# Antibody swaps at a charged site on a ubiquitin-like domain

This site mixes acidic and basic side chains with exposed loop backbone and a partly nonpolar helix. A binder must pay for stripping water from these polar groups, and a charge that suits one may repel its neighbor. The target is a ubiquitin-like domain-containing protein from Actinomycetes, possibly just one domain of it.

Target sequence: MATADVQEQEGGDGDKPTRPGHLVVQVHNEDIGGPPFTVDGGPGEKLSKIIEAVYLKLGLEPKPTDRLTCLATGEDVRQYGDMHLRDYASGKCSALVWTFARDTGGARA

Starting antibody Fv: VH: EVQLVQSGAEVKKPGESLKISCKGSGYTFTKYEIGWVRQMPGKGLEWMGIIYLFRSKPRYSPSFQGQVTISADKSISTAYLQWSSLKASDTAMYYCARQPVTDSDFDFWGQGTLVTVSS VL: DIQMTQSPSSLSASVGDRVTITCRASQSIIDNLNWYQQKPGKAPKLLIYAAEYLESGVPSRFSGSGSGTDFTLTISSLQPEDFATYYCQQYFSTTLTFGQGTKVEVK

A model of the two together, with the target as the first chain:
Amino acid sequence: MATADVQEQEGGDGDKPTRPGHLVVQVHNEDIGGPPFTVDGGPGEKLSKIIEAVYLKLGLEPKPTDRLTCLATGEDVRQYGDMHLRDYASGKCSALVWTFARDTGGARA
Amino acid sequence: EVQLVQSGAEVKKPGESLKISCKGSGYTFTKYEIGWVRQMPGKGLEWMGIIYLFRSKPRYSPSFQGQVTISADKSISTAYLQWSSLKASDTAMYYCARQPVTDSDFDFWGQGTLVTVSS
Amino acid sequence: DIQMTQSPSSLSASVGDRVTITCRASQSIIDNLNWYQQKPGKAPKLLIYAAEYLESGVPSRFSGSGSGTDFTLTISSLQPEDFATYYCQQYFSTTLTFGQGTKVEVK
């Protein structure tokens, strides 16, 4: 269900604002808690590009041992990197709500 | 304002090396990819490759794999296109262009760098 | 690689004409198609993204349509500044490819 009412990013200096038709992924960072952050992208983009944008927002290099999963299904999202976001949303994780965890022992303050 | 400023025109001989640059300003450089596009005289646009700037990871068109090196220096918001040994067939205009990580379209382009390779 | 074939390669038109340019992909790309305009001596400029959406600042006389393999760029009433070469470009594959271009010339 793509809409033209996607949430605007911080923009204002030259970074591209959110476009009509973008889908929004909500990400809960379990290591630090608090409110989730969002990543949005065109529905025709590969999920791998959305995953890269998540790591960009986290400020982290990906590790194989990270957990990045669909909240509703518990499935690791990185196995679906070649799917387009639209198809992923309709077939794998319809709410587009993910969880992230790296340091389950509280290594990050 | 967003700007992509490329290095100046080059006149080279076959066999010489060359590194041309593309400096971004007015936006968050590492939130984008920088693509390189060749246009031979009187011809169309050819995608050469792209670099994901956050991780400095290039990806190449199969036609250009092994022919050029794409790199970046994030500390000065600059991407590079580099040849180790130029050929006369490398004579062309070379554009850099940015694209958002999550939108695969080139929304801003540099002014182009004309490279002339002749004996 | 996904081949993008534009038709026609060139056309002659007068100011005020309706101009239609087509782009055909060698396989379905759904709606993963962009259109660019290039004037002589200038860098390309993005016009249309995702087959149908107008980039900010582009005049409303430009429109895009299509899905699958067949796409169309339309200029509803050609203006003097619209004489240029137009390129489609797919991003369905990680190897991006452009069409060969369509030159719109004064009649």
């Amino acid at each position: 269900m793509a809409t033209a009412d996607v949430q605007e990013q911080e923009g204002g200096d030259g970074d591209k604002p959110t476009r009509p038709g973008h889908l929004v992924v909500q990400v809960h960072n379990e290591d630090i808690g608090g409110p989730p952050f969002t990543v949005d992208g065109g529905p025709g983009e590969k999920l791998s590009k959305i995953i890269e944008a998540v790591y960009l927002k986290l400020g982290l290099e990906p590790k194989p041992t990270d957990r990045l999963t669909c909240l509703a299904t518990g499935e690791d999202v990185r196995q679906y990197g070649d799917m387009h976001l639209r198809d992923y949303a309709s077939g794998k994780c319809s709410a587009l709500v993910w969880t992230f965890a790296r340091d389950t022992g509280g290594a990050r303050a | 304002e967003v700007q992509l400023v490329q290095s100046g025109a080059e006149v080279k001989k076959p066999g010489e090396s060359l590194k041309i640059s593309c400096k971004g300003s007015g936006y968050t450089f590492t939130k984008y990819e920088i693509g390189w596009v060749r246009q031979m005289p009187g011809k169309g646009l050819e995608w050469m490759g792209i670099i994901y700037l956050f991780r400095s990871k290039p990806r190449y068109s199969p036609s250009f794999q092994g022919q050029v090196t794409i790199s970046a220096d994030k500390s000065i918001s600059t991407a590079y296109l580099q040849w180790s040994s130029l050929k006369a067939s490398d004579t062309a205009m070379y554009y850099c262009a940015r694209q958002p990580v999550t939108d695969s379209d080139f929304d801003f382009w540099g002014q182009g760098t004309l490279v002339t390779v002749s004996s | 690689d996904i081949q993008m074939t534009q038709s026609p390669s060139s056309l002659s038109a007068s100011v005020g004409d309706r101009v239609t340019i087509t782009c055909r992909a060698s396989q379905s790309i759904i709606d993963n198609l962009n259109w660019y305009q290039q004037k002589p001596g200038k860098a390309p400029k993005l016009l249309i993204y995702a087959a149908e959406y107008l980039e900010s600042g582009v005049p409303s006389r430009f429109s895009g349509s299509g899905s699958g393999t067949d796409f169309t760029l339309t200029i509803s009433s050609l203006q003097p500044e619209d004489f240029a070469t137009y390129y489609c470009q797919q991003y369905f594959s990680t190897t991006l490819t452009f069409g060969q271009g369509t030159k719109v010339e004064v009649k």

H: and L: mark the antibody's heavy and light chains, and unprefixed residues belong to the target. Numbering is sequential along each chain. All structures and binding changes here are computed, and none has been checked by measurement. Each mutant is built on and compared with the running best, and its swaps carry forward only if it does better.

## H:p.Gly26Pro and H:p.Asp103Lys

H:Gly26 in CDR-H1 grazes Asp13 and Gly14. H:Asp103 in CDR-H3 forms a salt bridge with Arg19 and a hydrogen bond with His22, though it lies near acidic Glu45.

The mutant is expected to be a much weaker binder, and no reliable pose emerges. Lysine probably repels Arg19, but proline could also distort CDR-H1.

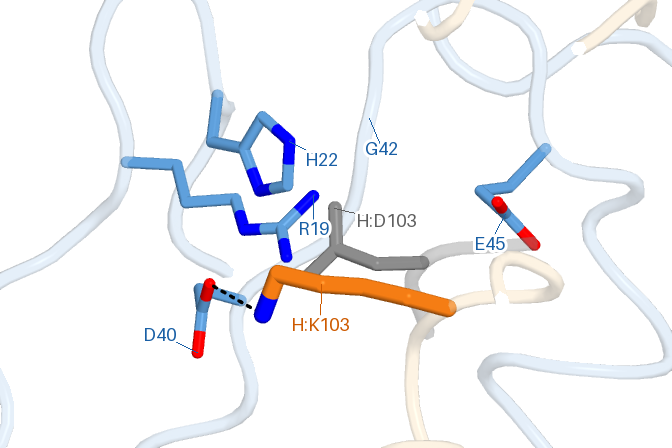
H:p.Asp103Lys near Arg19, His22 and Glu45, with the old side chain gray, the new one orange and target residues blue. The close-ups each come from a single predicted structure, whose polar contacts are dashed; a bond that most other predictions lack is treated as absent in the text.

## H:p.Glu33Arg, H:p.Tyr52Lys, H:p.Asp103Gly and L:p.Tyr49Trp

H:Glu33 pairs with Lys49, and H:Asp103 with Arg19. H:Tyr52 rests on Glu52 and hydrogen-bonds to its backbone, while the framework residue L:Tyr49 lies against Arg19.

These swaps are predicted to impair binding severely, leaving the antibody's placement uncertain. Removing two acids and adding two bases plausibly mismatches Lys49 and Arg19.

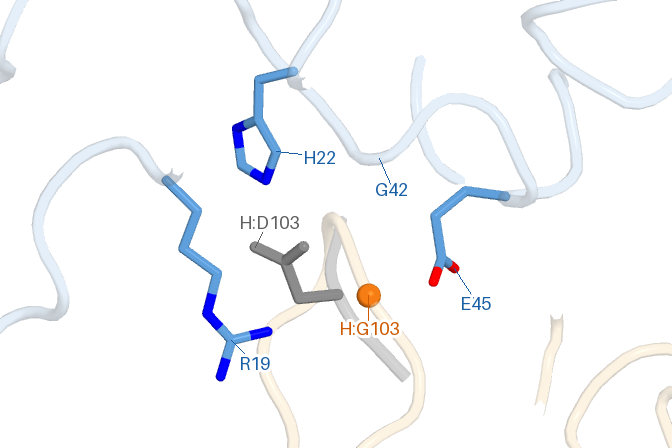
H:p.Asp103Gly overlaid on the earlier pose, beside Arg19, His22 and Glu45.

## H:p.Tyr52Asp and L:p.Asn32Asp

H:Tyr52 in CDR-H2 meets the helix at Glu52. L:Asn32 in CDR-L1 touches Gly44 and hydrogen-bonds to its backbone.

The pair is computed to be favorable, and this mutant becomes the running best. H:Asp52 forms a salt bridge with Lys49, and L:Asp32 another with Arg86. Together these appear to outweigh the costs: H:Asp52 and H:Glu33 now sit near acidic Glu52, and H:Arg55 loses its bridge to Glu61.

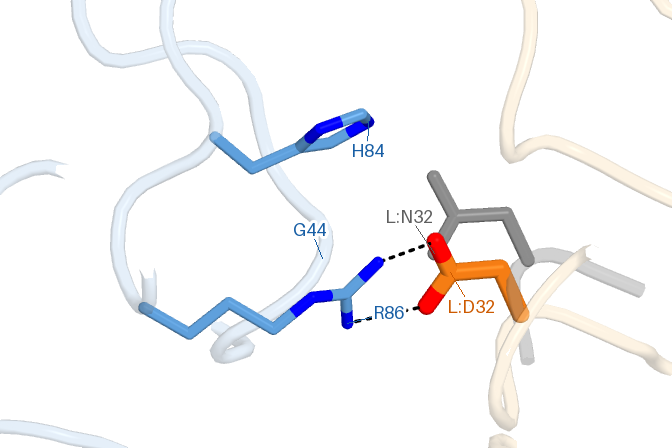
L:p.Asn32Asp with Gly44, His84 and Arg86.

## H:p.Lys31Asn and H:p.Pro100Lys

H:Lys31 makes a salt bridge with Asp15, while H:Pro100 in CDR-H3 only brushes Lys16.

The result is a far poorer predicted binder, with no dependable model of the complex. Asparagine cannot keep the ion pair. Replacing proline may also loosen CDR-H3 while bringing positive charge toward Lys16.

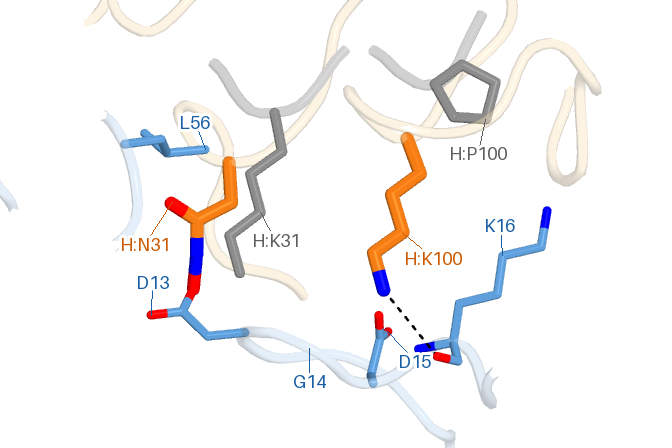
H:p.Lys31Asn and H:p.Pro100Lys near Asp13, Asp15 and Lys16.

## H:p.Gly26Thr, H:p.Phe54Ile, H:p.Arg98Asn and H:p.Val101Gln

H:Gly26 and H:Arg98 both hydrogen-bond to the Gly14 backbone in the running best. H:Phe54 covers Glu52, Tyr55, Leu56 and Pro62, and H:Val101 leans on Lys49 and Glu52.

The combination is expected to reduce affinity sharply. Its contacts cannot be assigned with confidence, but losing an aromatic ring and making H:101 polar could both weaken packing on the helix.

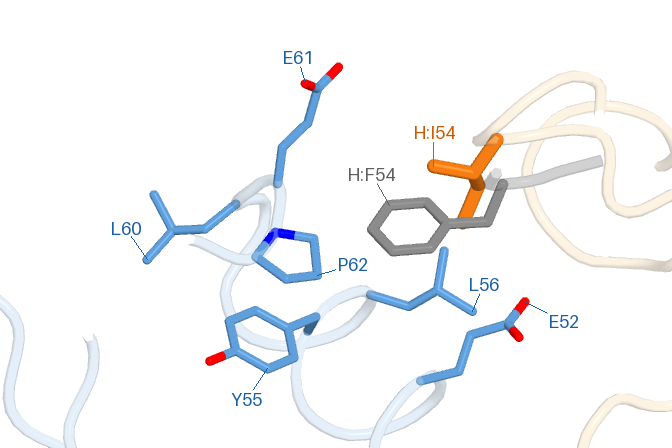
H:p.Phe54Ile overlaid on the earlier pose, among Glu52, Tyr55, Leu56 and Pro62.

## H:p.Tyr27Phe and L:p.Tyr91Ser

H:Tyr27 sits against Gly14, and L:Tyr91 in CDR-L3 makes marginal contact with Glu45.

This mutant is expected to be a weaker binder. H:Phe27 keeps the Gly14 contact, L:Ser91 just reaches Gly44, and the backbone of H:Ser104 loses its hydrogen bond to Glu45. The L:Tyr91 ring may help support CDR-H3, although neither swap is tested alone.

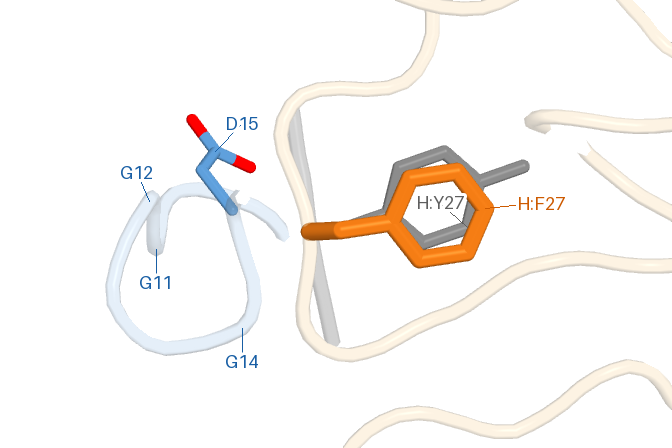
H:p.Tyr27Phe beside Gly14 and Asp15.

## H:p.Tyr27Asn and L:p.Tyr53Glu

Both tyrosines lie on target loops, H:Tyr27 at Gly14 and L:Tyr53 of CDR-L2 at Pro20.

Replacing them is computed to be strongly unfavorable, and the model settles on no clear pose. Flat rings suit glycine and proline surfaces, which smaller polar side chains probably cover poorly.

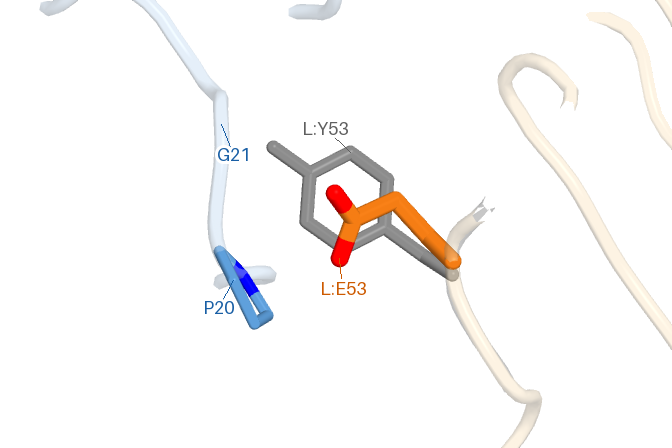
L:p.Tyr53Glu overlaid on the earlier pose, next to Pro20 and Gly21.

## H:p.Val101Ile, L:p.Ile30Tyr, L:p.Phe92Tyr and L:p.Thr94Asp

H:Val101 contacts Lys49 and Glu52, and L:Ile30 contacts Arg86. L:Phe92 holds His84 through packing and a backbone hydrogen bond, while L:Thr94 scarcely reaches Lys46.

The four swaps are expected to enhance affinity, and all enter the running best. H:Ile101 extends its contacts to Ala53 and Leu56, and L:Asp94 gains a salt bridge with Lys46. The tyrosines keep their predecessors' contacts. Fuller helix packing and the new ion pair are the likeliest contributors, though their shares are unknown.

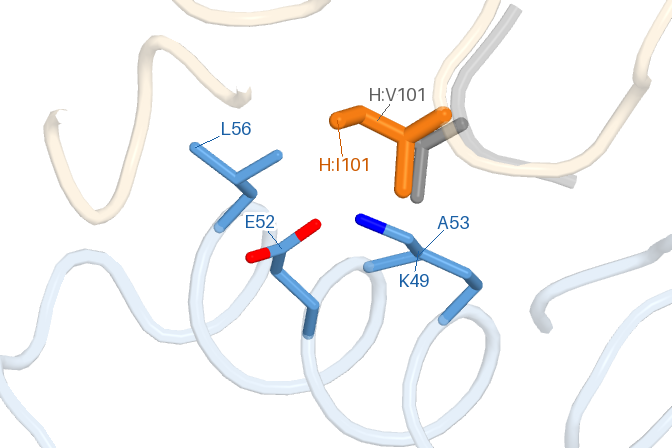
H:p.Val101Ile with Lys49, Glu52, Ala53 and Leu56.

## H:p.Phe54Gly, H:p.Arg55Phe, L:p.Asp32Arg and L:p.Tyr49Asp

H:Phe54 covers the patch around Tyr55, H:Arg55 pairs with Glu52, and L:Asp32 pairs with Arg86. L:Tyr49 lies along Arg19 and hydrogen-bonds to the Pro20 backbone.

The mutant is a much poorer predicted binder, and its pose shifts. H:Gly54 retains only a faint contact with Leu56, while L:Arg32 reaches Pro43 and Gly44 but sits near positive Arg86. H:Phe55 packs against Glu52, Glu61 and Pro62, and L:Asp49 bridges to Arg19, apparently too little to offset the lost ring and the repulsion.

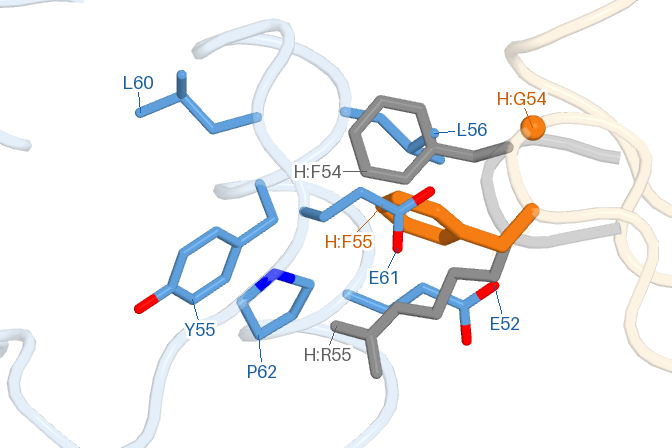
H:p.Arg55Phe and H:p.Phe54Gly near Glu52, Leu56 and Pro62, with the old binder overlaid on the new pose.

## L:p.Tyr49Arg and L:p.Tyr53Gln

These tyrosines share one target loop: L:Tyr49 meets Arg19 and Pro20, and L:Tyr53 covers Pro20 and Gly21.

The swaps are predicted to impair binding. L:Arg49 still touches Arg19 but brings a like charge, and L:Gln53 trades ring packing for a hydrogen bond to the Pro20 backbone. Repulsion, reduced packing or both could be responsible.

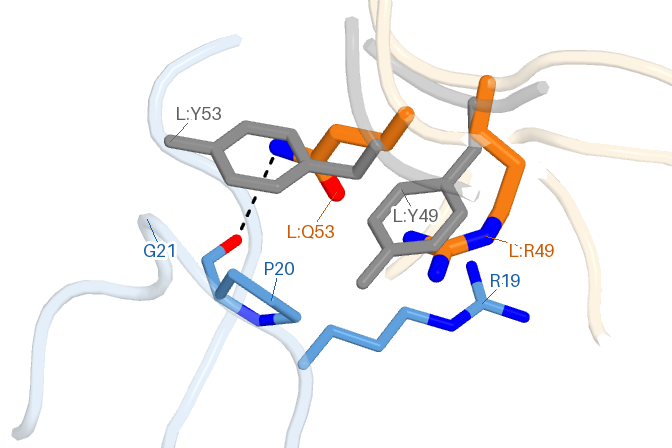
L:p.Tyr49Arg and L:p.Tyr53Gln along Arg19, Pro20 and Gly21.

## L:p.Asp32Tyr, L:p.Tyr49Ser, L:p.Glu55Arg and L:p.Tyr92His

L:Asp32 and L:Glu55 form salt bridges with Arg86 and Arg19, respectively. L:Tyr49 also flanks Arg19, and L:Tyr92 rests on His84.

Together the swaps are expected to reduce affinity greatly. Both bridges vanish, L:Arg55 faces Arg19, L:Ser49 has no lasting contact, and L:His92 keeps only its backbone hydrogen bond. L:Tyr32 spreads over Pro43, Gly44, His84 and Arg86, but this added packing seems unable to repay the losses.

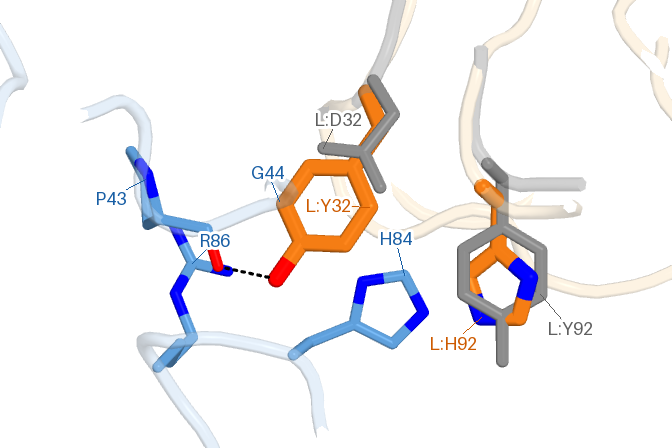
L:p.Asp32Tyr and L:p.Tyr92His with Pro43, Gly44, His84 and Arg86.

## L:p.Asp32Ser, L:p.Tyr49Arg, L:p.Glu55Gln and L:p.Asp94Glu

L:Asp32, L:Glu55 and L:Asp94 pair with Arg86, Arg19 and Lys46, in that order. L:Tyr49 contacts Arg19 and Pro20.

This set is computed to be highly unfavorable. All three salt bridges disappear, and L:Arg49 puts positive charge beside Arg19, so poorer charge matching is the likely cause. Even L:Glu94, still acidic but one carbon longer, misses Lys46 and lies near Asp82.

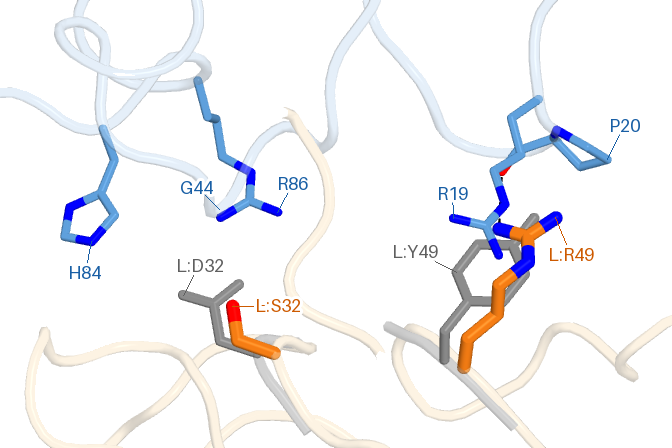
L:p.Tyr49Arg and L:p.Asp32Ser with Arg19, Pro20, Gly44 and Arg86.

## H:p.Asp52Gly, H:p.Phe54Tyr, L:p.Asp32Arg and L:p.Tyr49Lys

H:Asp52 bridges to Lys49, and L:Asp32 to Arg86. H:Phe54 sits on the patch around Tyr55, and L:Tyr49 on Arg19.

The mutant is expected to be a far weaker binder and cannot be placed reliably. It removes an acid beside Lys49 and introduces bases where two target arginines lie, which probably matters more than the added hydroxyl at H:54.

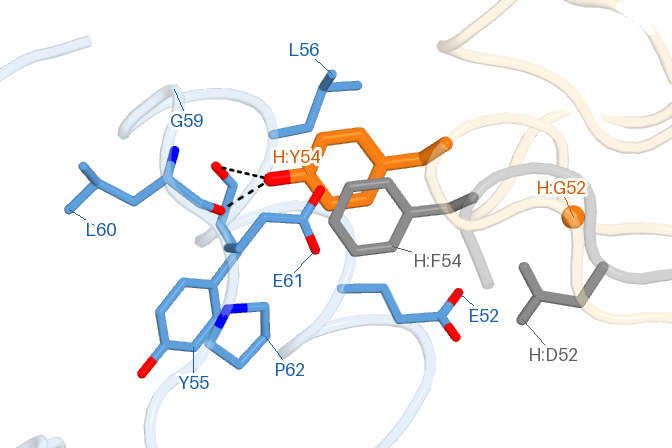
H:p.Phe54Tyr and H:p.Asp52Gly near Glu52, Tyr55, Leu56 and Pro62.

## H:p.Phe54Val, H:p.Ser104Thr, H:p.Asp105Tyr and L:p.Asp32Asn

H:Phe54 spans the helix surface and Pro62, and H:Ser104 hydrogen-bonds to Glu45. H:Asp105 pairs with Arg19, and L:Asp32 with Arg86.

These changes are predicted to impair binding heavily, and the antibody shifts. H:Thr104 preserves the Glu45 bonds, but H:Val54 holds only Leu56, and L:Asn32 returns to Gly44. Arg19 loses its bridges to both H:105 and the unchanged H:Asp103. Lost ion pairs and thinner packing probably act together.

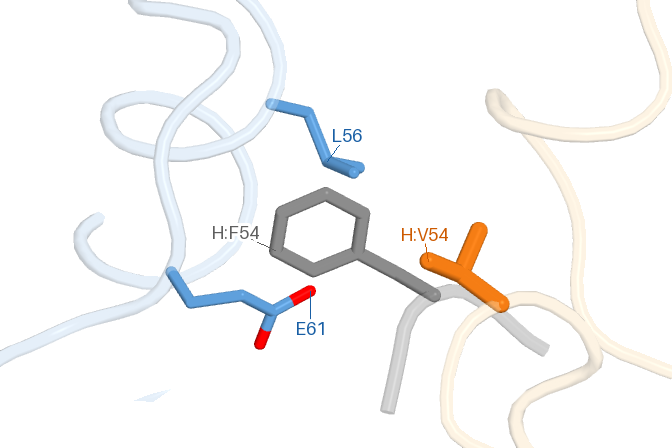
H:p.Phe54Val near Leu56 and Glu61, with the old binder overlaid on the new pose.

## H:p.Thr102Val, H:p.Asp103Asn, L:p.Tyr49Phe and L:p.Tyr53Gly

H:Thr102 hydrogen-bonds to the backbones of Asp40 and Gly42 and touches Ile50. H:Asp103 engages Arg19 and His22, while the two light-chain tyrosines line Arg19 through Gly21.

A much poorer predicted binder results, with no trustworthy pose. Three swaps roughly preserve shape while removing a hydroxyl or a charge, suggesting that those polar groups matter. Loss of the L:Tyr53 ring is a competing explanation.

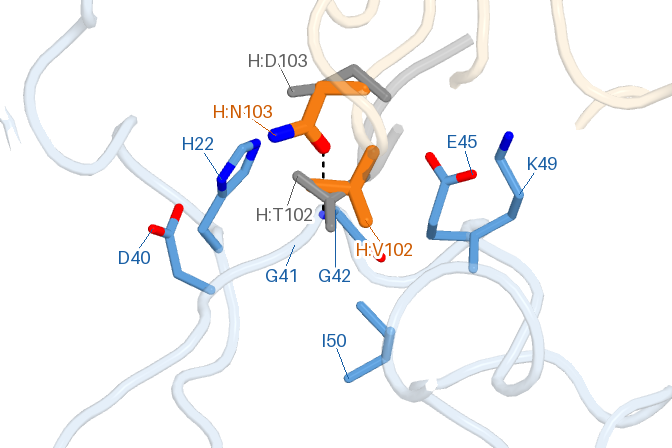
H:p.Thr102Val and H:p.Asp103Asn among His22, Asp40, Gly42 and Ile50.

## H:p.Thr30Ile and H:p.Lys31Asn

In CDR-H1, H:Thr30 skims Leu56, and H:Lys31 now pairs with Asp13.

Predicted binding is essentially unchanged, so the running best stays. H:Ile30 packs against Leu56, and H:Asn31 hydrogen-bonds to Asp13. The effects may be small or may cancel. This hints that H:p.Pro100Lys drove the earlier loss involving H:p.Lys31Asn, although the backgrounds differ.

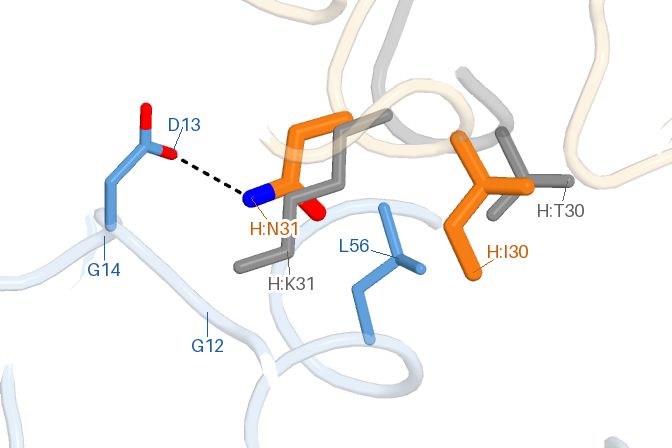
H:p.Lys31Asn and H:p.Thr30Ile with Asp13 and Leu56.

## The final design and what the target wants

The overall best carries H:p.Tyr52Asp, H:p.Val101Ile, L:p.Ile30Tyr, L:p.Asn32Asp, L:p.Phe92Tyr and L:p.Thr94Asp. It is expected to be a much stronger binder than the starting antibody, and its interface is modelled with confidence.

Final sequence: VH: EVQLVQSGAEVKKPGESLKISCKGSGYTFTKYEIGWVRQMPGKGLEWMGIIDLFRSKPRYSPSFQGQVTISADKSISTAYLQWSSLKASDTAMYYCARQPITDSDFDFWGQGTLVTVSS VL: DIQMTQSPSSLSASVGDRVTITCRASQSIYDDLNWYQQKPGKAPKLLIYAAEYLESGVPSRFSGSGSGTDFTLTISSLQPEDFATYYCQQYYSDTLTFGQGTKVEVK

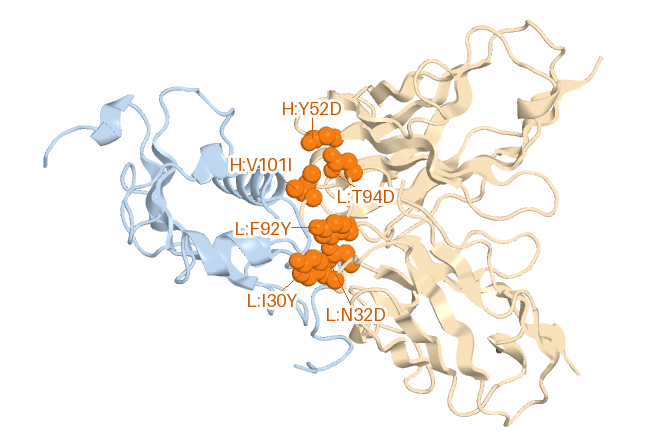
The final complex, with the target pale blue, the binder pale orange and side chains that differ from the start as orange spheres.

The predictions favor acids facing the target's bases: H:Asp103, H:Asp105 and L:Glu55 at Arg19; H:Glu33 and H:Asp52 at Lys49; L:Asp32 at Arg86; and L:Asp94 at Lys46. Matching is local, since basic H:Arg55 pairs with Glu52.

They also favor nonpolar bulk on the helix from H:Phe54 and H:Ile101, tyrosines at L:49 and L:53 along Arg19 through Gly21, and a ring at L:92 against His84. Small hydroxyl side chains at H:102 and H:104 supply hydrogen bonds to the Asp40 backbone and to Glu45.

Because the swaps come in groups, these preferences are inferences. The predictions argue against placing positive charge near Arg19, Lys49 or Arg86, removing their acidic partners, or trading the interface rings for small or charged side chains.